The starting design was a nanobody of 120 residues, set against a bacterial protein of the cysteine hydrolase family. Every structure and binding change described here was predicted by computation, not observed.

Target sequence: MTLRAIGIDTALIIIDLQQGTAKNPFIHPIGGVIENASKLVTVFRRHQFPVVFISFRPNARPSRNDSIKTGAQEAPVDFLSPLPALHPAPGDILIEKTTWSAFAGTELDPILKERGITRLVLAGVATSIGVESSARAAYDLGYGLVVVSDAITDLRRETHDNSLERVFPIIAEIGLTVDVIGAFED

Starting nanobody: QVQLQESGGGLVQPGGSLRLSCAASGLTFSEFSVSWYRQAPGKERELVATTDAGDTSIQYADSVKGRFTISRDNAKNTVSLQMNSLKPEDTAVYYCNLERFEGYQYSFYWGQGTQVTVSS

Computed backbone of the complex, before any changes:
């Protein structure tokens, strides 16, 4: 599918591609997802469009219910570190979240609104969790969305496919990394 | 109750060797990724070596590659760190860390640490 042209109203949102999560047993080789995310970072930065890195801090919320396991201690400090292969830079936006959505309890929405952003390109992990939760929240907030189907992955095939086949088509355009790169105005 | 106990630290001369061990109880050890961290006086705790739950992916900090070897024995609920060609810069408290991600939730456990001192 040919994507609408990507312009100054668009930001790249990289969800939870960080040291601590990159080692999880994803259904796709994570190296390929990281490589595609890196290509997206490069093209957005070249055009001086915003690049946002979202990092997840586990176990940061107070007790909410019984789902928090007994004996869960503090994550190692390097758990939240951005992946070097994504080449984070001083001008990039860094957002830390403590739950699924990149918007929940964070400054992401006001930061994007101040910059005139109305459309988001989403990549990262996990497809049915952080990516989907953020996509649904962004949709509710009025953002246009592009989900990059070869720059997302999940731990389970069924949940990944459900998000990609049943949820995202209702709320977003879906494209490959090459489609996004090809949609830039030059 | 989950318990981790490191052992095998001590005083050794430069160029010497030590083998650290971390014994775990109260958990299904094979479900965890296992890492060794170290912390020198006045410095932040840093990653030394890690092996995943399937024992198929092993990573080392650049400063220890070729000198340190991580291995695990799931039948004994232990992980080991063989440290060769030790340098004064390796002086630190060494900690084992267990990590599991299941049901979209993280569990982390830390041992109490074992001192390694490399001095002439």
């Amino acid at each position: 599918m040919t994507l609408r042209a990507i312009g100054i109203d668009t930001a790249l949102i990289i969800i939870d591609l960080q040291q601590g999560t990159a080692k999880n047993p994803f259904i796709h080789p994570i190296g390929g997802v990281i490589e595609n995310a890196s290509k997206l970072v490069t093209v957005f930065r070249r055009h001086q469009f915003p690049v946002v890195f979202i990092s997840f801090r586990p176990n940061a919320r107070p007790s909410r219910n019984d789902s928090i396991k007994t004996g869960a201690q503090e994550a190692p400090v390097d758990f939240l570190s951005p992946l070097p292969a994504l080449h984070p830079a001083p001008g990039d936006i860094l957002i830390e979240k403590t739950t699924w959505s990149a918007f929940a309890g964070t400054e992401l929405d006001p930061i994007l609104k101040e910059r005139g952003i109305t459309r988001l390109v989403l990549a990262g992990v996990a497809t049915s969790i952080g990516v989907e939760s953020s996509a649904r929240a962004a949709y509710d907030l009025g953002y246009g969305l592009v989900v990059v189907s070869d720059a997302i992955t999940d731990l389970r095939r069924e949940t990944h496919d459900n998000s990609l086949e049943r949820v995202f088509p209702i709320i977003a355009e879906i494209g490959l990394t090459v489609d996004v790169i090809g949609a830039f105005e030059d | 109750q989950v318990q981790l106990q490191e052992s095998g630290g001590g005083l050794v001369q430069p160029g010497g060797s030590l083998r650290l061990s971390c014994a775990a109880s109260g958990l299904t050890f094979s479900e965890f990724s296992v890492s060794w961290y170290r912390q020198a006086p006045g410095k932040e705790r840093e990653l030394v070596a890690t092996t995943d739950a399937g024992d198929t992916s092993i990573q080392y900090a650049d400063s220890v590659k070729g000198r340190f070897t991580i291995s695990r024995d799931n039948a004994k609920n232990t992980v080991s760190l063989q440290m060769n060609s030790l340098k004064p810069e390796d002086t630190a408290v060494y900690y084992c860390n267990l990590e599991r991600f299941e049901g979209y939730q993280y569990s982390f456990y830390w041992g109490q640490g074992t001192q390694v001192t490399v001095s002439s």

Numbering runs sequentially along each chain, not by an antibody scheme.

The binder sat mainly on target loops, held through CDR3. Its Tyr106 and Phe108 both lay against target Pro58 and Phe79, Phe101 and Tyr104 shared target Leu155, and Glu99 formed a salt bridge with target Lys23. From the framework, Tyr37 and Trp110 met the target stretch from Gln73 to Asp78.

## Variant 1: positions 104 and 109

Logged tryptophan in place of Tyr104 and glycine in place of Tyr109, both in CDR3. Predicted affinity for the target worsened greatly. Tyr104 had rested on target Ile129 and Leu155 and hydrogen-bonded to Asp154, while Tyr109 had covered target Gly71. The variant could not be placed reliably. The lost hydroxyl, the larger ring or the stripped side chain could each have been responsible.

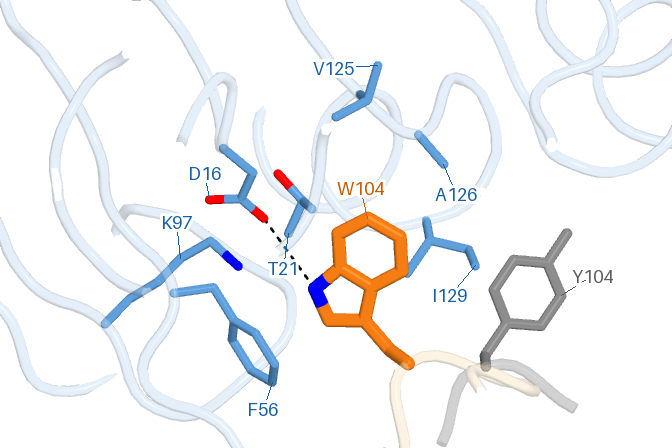
Tryptophan in place of Tyr104 near target Phe56 and Ile129, with the old side chain gray, the new one orange and target residues blue. Each close-up shows one of several predicted models, with close polar atoms joined by dashes; the text follows the consensus of the predictions, so the two can differ.

## Variant 2: positions 100 and 104

Lysine in place of Arg100 and serine in place of Tyr104 yielded a binder predicted to grip far less firmly than the best design so far. No dependable binding position emerged. Arg100 had no consistent target contact and its charge was preserved, so suspicion fell on serine, probably too small to cover target Ile129 and Leu155.

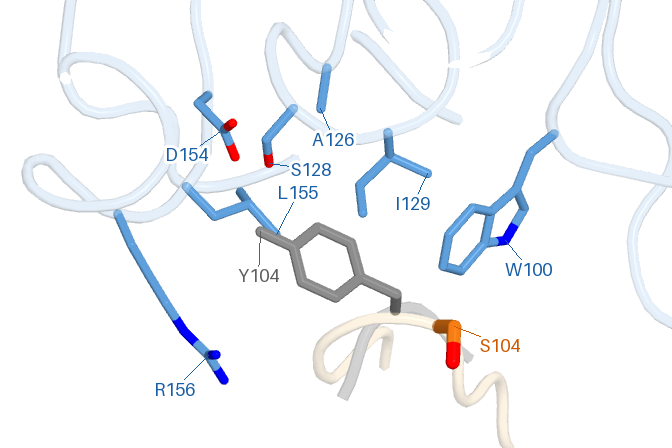
Serine in place of Tyr104, laid onto the earlier design's pose, with target Ile129, Asp154 and Leu155.

## Variant 3: positions 101 and 108

Entry for asparagine in place of Phe101 and threonine in place of Phe108. Predicted outcome: a large loss of affinity. Phe101 had touched target Asn24 and Leu155, and Phe108 had nestled among target Pro58, Glu74, Ala75, Pro76 and Phe79. The variant's placement was uncertain, plausibly because small polar groups could not replace the nonpolar surface of two rings.

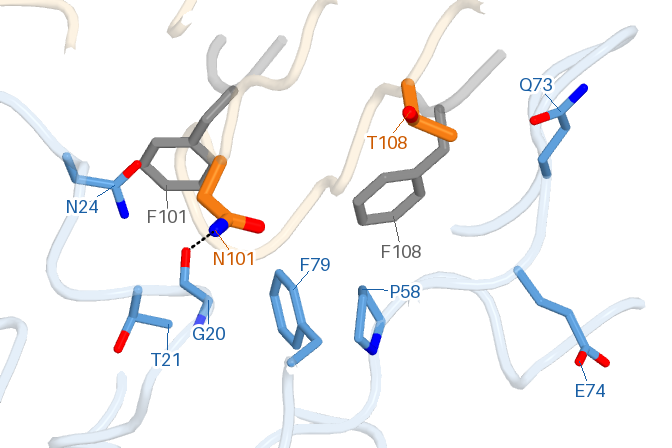
Threonine in place of Phe108 and asparagine in place of Phe101, with target Asn24, Pro58 and Phe79.

## Variant 4: position 107

Logged glycine in place of Ser107. Computed affinity worsened sharply, and no reliable pose remained. Ser107 had only grazed target Ala72, so its contacts did not explain this. Glycine may have loosened the CDR3 backbone between Tyr106 and Phe108.

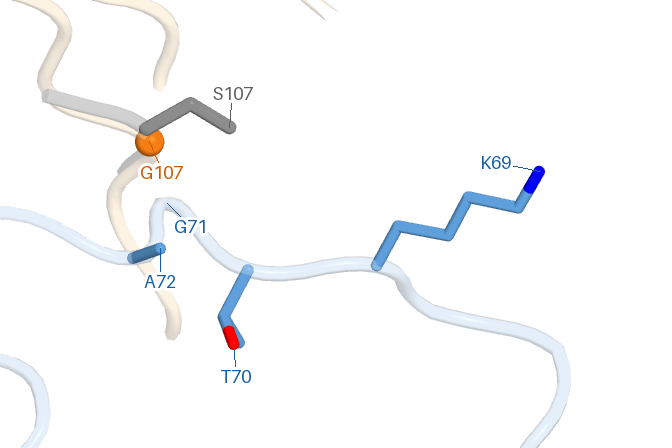
Glycine in place of Ser107, beside target Gly71 and Ala72.

## Variant 5: position 103

Aspartate in place of Gly103 gave a binder predicted to grip more firmly than the best design so far. This CDR3 glycine had made no lasting target contact, whereas the aspartate formed a salt bridge with target Arg156. Pairing opposite charges from an unused position probably supplied the gain. The edit was carried forward.

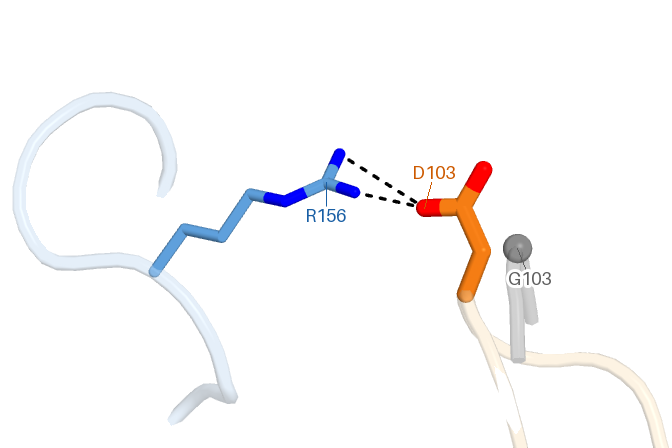
Aspartate in place of Gly103, with target Arg156.

## Variant 6: positions 101 and 106

Entry for valine in place of Phe101 and arginine in place of Tyr106. Predicted outcome: a steep loss of affinity, with no trustworthy pose. Tyr106 had lain against target Phe56, Pro58 and Phe79 while hydrogen-bonding to Asn24. A charged side chain probably suited that nonpolar patch poorly, though valine may also have fallen short of target Asn24, Pro25 and Leu155, which Phe101 had reached.

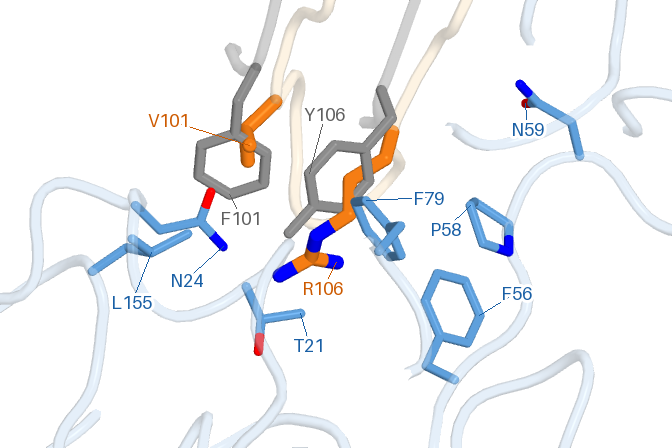
Arginine in place of Tyr106 and valine in place of Phe101, with target Phe56, Phe79 and Leu155.

## Variant 7: positions 106 and 108

Logged tryptophan in place of Tyr106 and asparagine in place of Phe108. Modelled affinity worsened greatly, and the binder found no convincing seat. Both original rings had leaned on target Pro58 and Phe79. Tryptophan may have crowded that site, or asparagine left it poorly covered; the paired edits could not distinguish these possibilities.

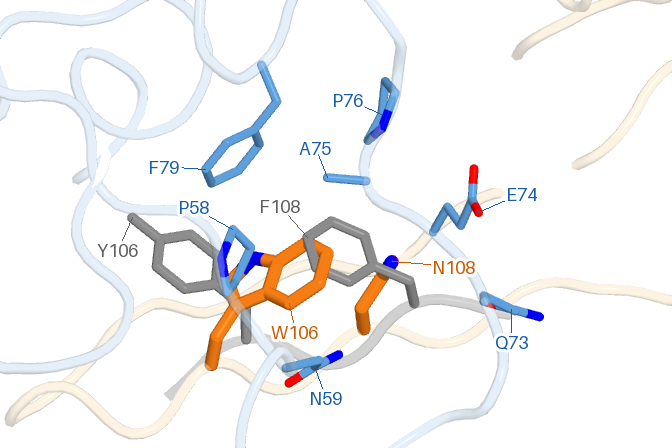
Tryptophan in place of Tyr106 and asparagine in place of Phe108, with target Pro58, Pro76 and Phe79.

## Variant 8: positions 101 and 104

Tyrosine in place of Phe101 and glutamine in place of Tyr104 yielded a binder expected to grip much less firmly than the best design so far. Tyr101 took over target Ile129 and kept Leu155, but left Asn24 and Pro25. Gln104 lay against target Trp100, without the old hydrogen bond to Asp154. One ring apparently could not do the work of two, despite new contacts from Tyr37 to target Lys23 and from Asp103 to target Ile68.

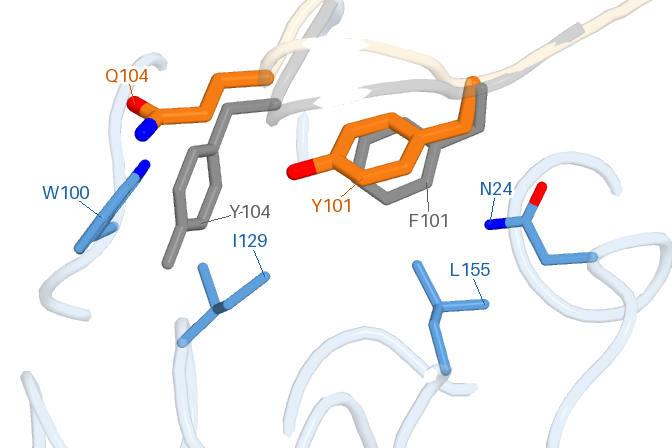
Glutamine in place of Tyr104 and tyrosine in place of Phe101, the old binder laid onto the new pose, with target Trp100, Ile129 and Leu155.

## Variant 9: positions 33 and 99

Entry for alanine in place of Ser33, in CDR1, and glutamine in place of Glu99, in CDR3. Predicted outcome: a gain of affinity. Gln99 traded the salt bridge with target Lys23 for a hydrogen bond to the Gly20 backbone and packing against Lys23 and Phe79. Ala33 met target Lys23, where serine had made no steady contact.

The binder shifted, bringing Ser35 and Tyr37 into hydrogen bonds with that lysine and Ala53 onto target Pro25. These gains apparently outweighed the losses, which included the links from Asp103 to target Arg156 and from Tyr104 to target Asp154. Both edits were kept.

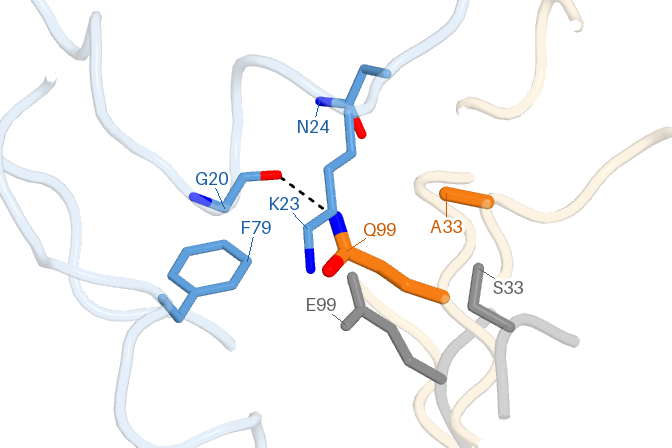
Glutamine in place of Glu99 and alanine in place of Ser33, with target Gly20, Lys23 and Phe79.

## Variant 10: positions 53 and 57

Logged valine in place of Ala53 and tyrosine in place of Ser57, both in CDR2. Predicted affinity improved. Val53 stayed on target Pro25 and added a backbone-to-backbone hydrogen bond with Lys23. Tyr57 reached helical target residues Ile30, Gly31 and Ile34, a nonpolar surface the serine had not engaged. Binder Gln59 gained a hydrogen bond to target Gln19, while Tyr37 lost its bond to Lys23. The wider interface probably helped, and both edits went forward.

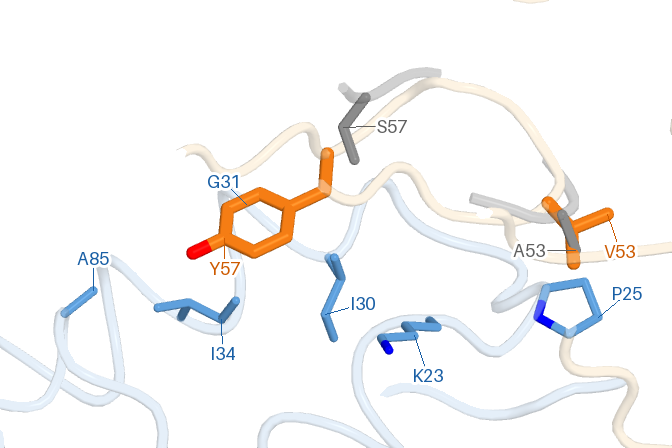
Valine in place of Ala53 and tyrosine in place of Ser57, with target Pro25, Ile30 and Ile34.

## Variant 11: positions 52 and 107

Asparagine in place of Asp52 and threonine in place of Ser107 gave a binder predicted to grip about as firmly as the best design so far. In CDR2, Asn52 lay against target Lys23 as aspartate had, suggesting the charge was dispensable. Thr107 merely brushed target Gly71 and Ala72. Tyr37 regained its hydrogen bond to target Lys23, but Val53 lost its own. Neither edit was kept.

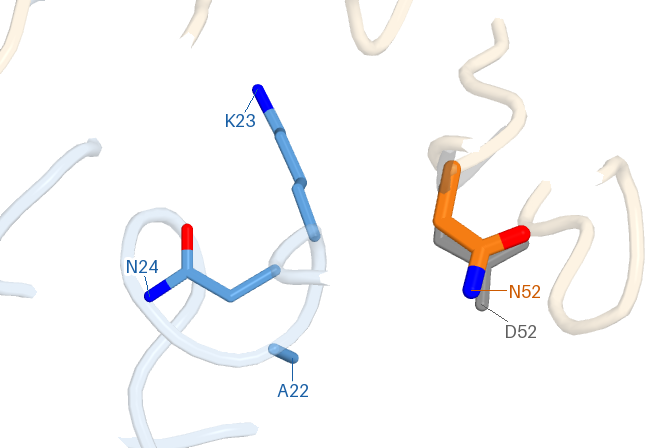
Asparagine in place of Asp52, with target Ala22, Lys23 and Asn24.

## Variant 12: position 108

Entry for leucine in place of Phe108. Predicted outcome: a loss of affinity. Leucine still touched target Gln73 and Ala75, but lost Glu74, Pro76, Phe79 and the backbone hydrogen bond with Gln73. Nonpolar character alone seemed insufficient without the ring's reach and flat face.

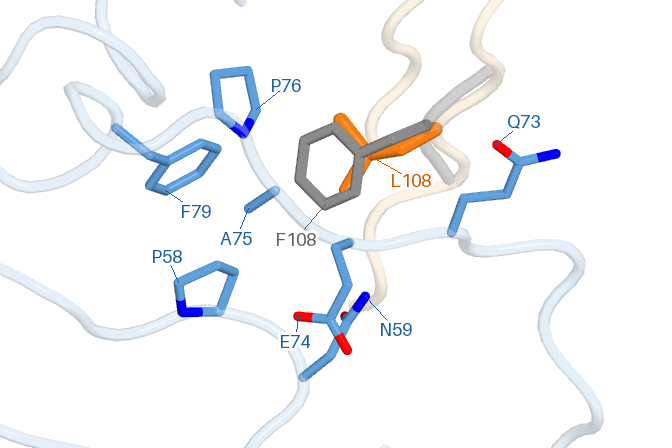
Leucine in place of Phe108, with target Gln73, Ala75, Pro76 and Phe79.

## Variant 13: positions 34 and 54

Logged proline in place of Val34, in CDR1, and leucine in place of Gly54, in CDR2. Computed affinity improved. Leu54 joined Val53 on target Pro25, adding nonpolar contact that glycine had not offered. Neither residue at position 34 touched the target consistently, so any effect of proline was presumably indirect. Both edits were kept, their separate contributions unknown.

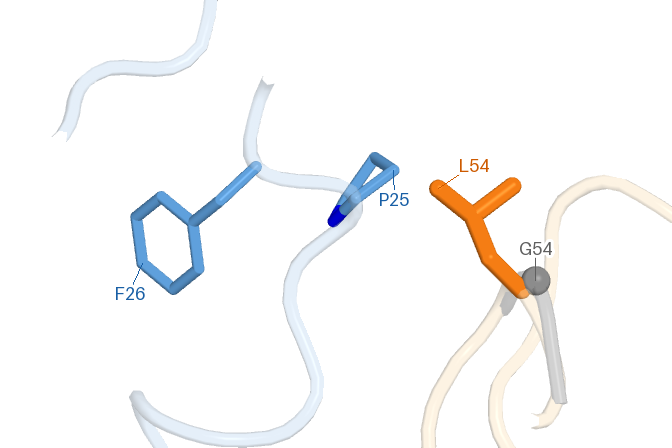
Leucine in place of Gly54, with target Pro25 and Phe26.

## Variant 14: position 52

Leucine in place of Asp52 yielded a binder predicted to grip far less firmly than the best design so far. Leucine still lay against target Lys23, and Tyr37 and Gln99 gained contacts there. However, Ala33 and Val53 lost their hold on that lysine, and Leu54 left target Pro25. Since asparagine had been tolerated, the likely problem was a bulkier, nonpolar group disturbing its neighbors, rather than the missing charge.

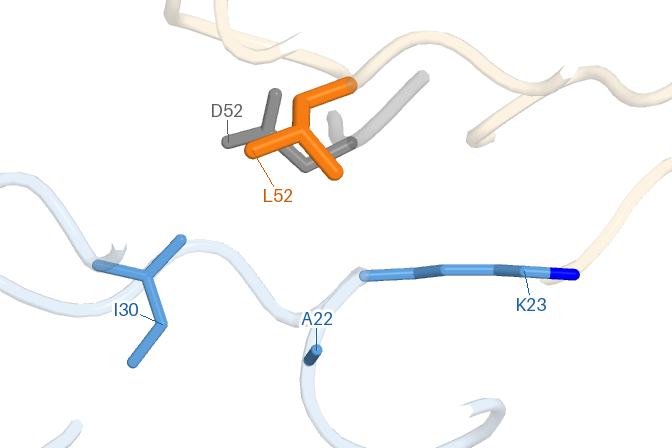
Leucine in place of Asp52, with target Ala22, Lys23 and Ile30.

## Variant 15: positions 105 and 109

Entry for leucine in place of Gln105 and glycine in place of Tyr109. Predicted outcome: a large loss of affinity, with the binder's position unresolved. Gln105 had touched target Ser63 and hydrogen-bonded to the Arg61 backbone, which a leucine side chain cannot do. Glycine again removed the ring over target Gly71. Either change could have mattered.

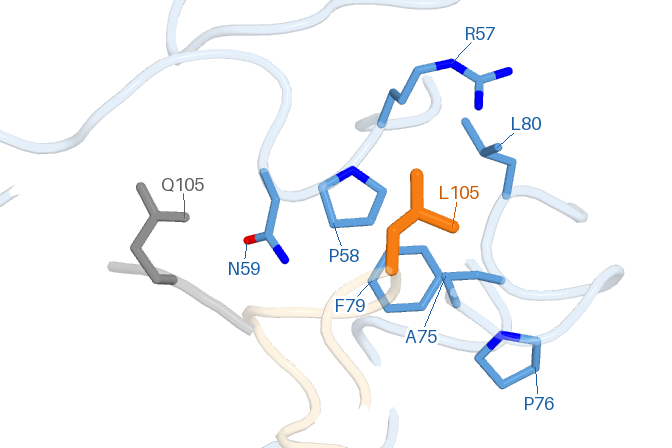
Leucine in place of Gln105, laid onto the earlier design's pose, with target Arg57, Pro58 and Asn59.

## Variant 16: position 57

Logged aspartate in place of Tyr57. Predicted affinity worsened greatly. The tyrosine had spanned target Ile30, Gly31 and Ile34, whereas aspartate scarcely reached Ile30. A short, charged group appeared ill-suited to this nonpolar surface.

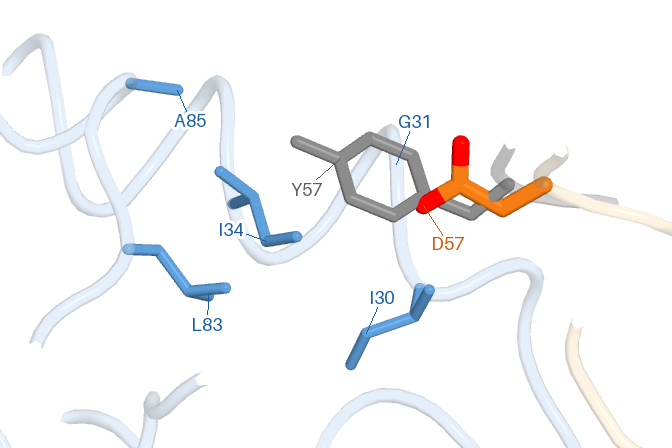
Aspartate in place of Tyr57, with target Ile30, Gly31 and Ile34.

## The final design

Variant 13 was the best overall, predicted to bind far more strongly than the start, with a confidently modelled interface. It carried Ala33, Pro34, Val53, Leu54, Tyr57, Gln99 and Asp103.

Final sequence: QVQLQESGGGLVQPGGSLRLSCAASGLTFSEFAPSWYRQAPGKERELVATTDVLDTYIQYADSVKGRFTISRDNAKNTVSLQMNSLKPEDTAVYYCNLQRFEDYQYSFYWGQGTQVTVSS

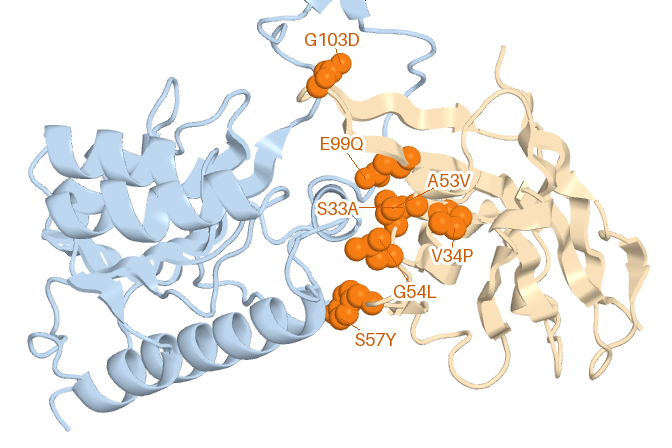
The whole final complex, target pale blue and binder pale orange, with side chains that differ from the start as orange spheres.

## What this target wants

The predictions favored an aromatic CDR3: Tyr106 and Phe108 on target Pro58 and Phe79, Phe101 on Leu155, and Tyr104 on Ile129. Only Phe108 was edited alone, so evidence for the others came from pairs. Framework Tyr37 and Trp110 held the surface around target Pro76, but were never varied.

Around target Lys23, the predictions favored Ala33 together with neutral Gln99, and a small polar residue at 52. They also favored nonpolar side chains at 53 and 54 against target Pro25, and tyrosine at 57 against target Ile30 and Ile34. Aspartate at 103 helped when introduced, though its salt bridge did not persist.

The predictions argued against shrinking the CDR3 rings, glycine at 107, leucine at 52 and aspartate at 57. Less certainly, they discouraged removing the Gln105 hydrogen bond or the Tyr109 ring.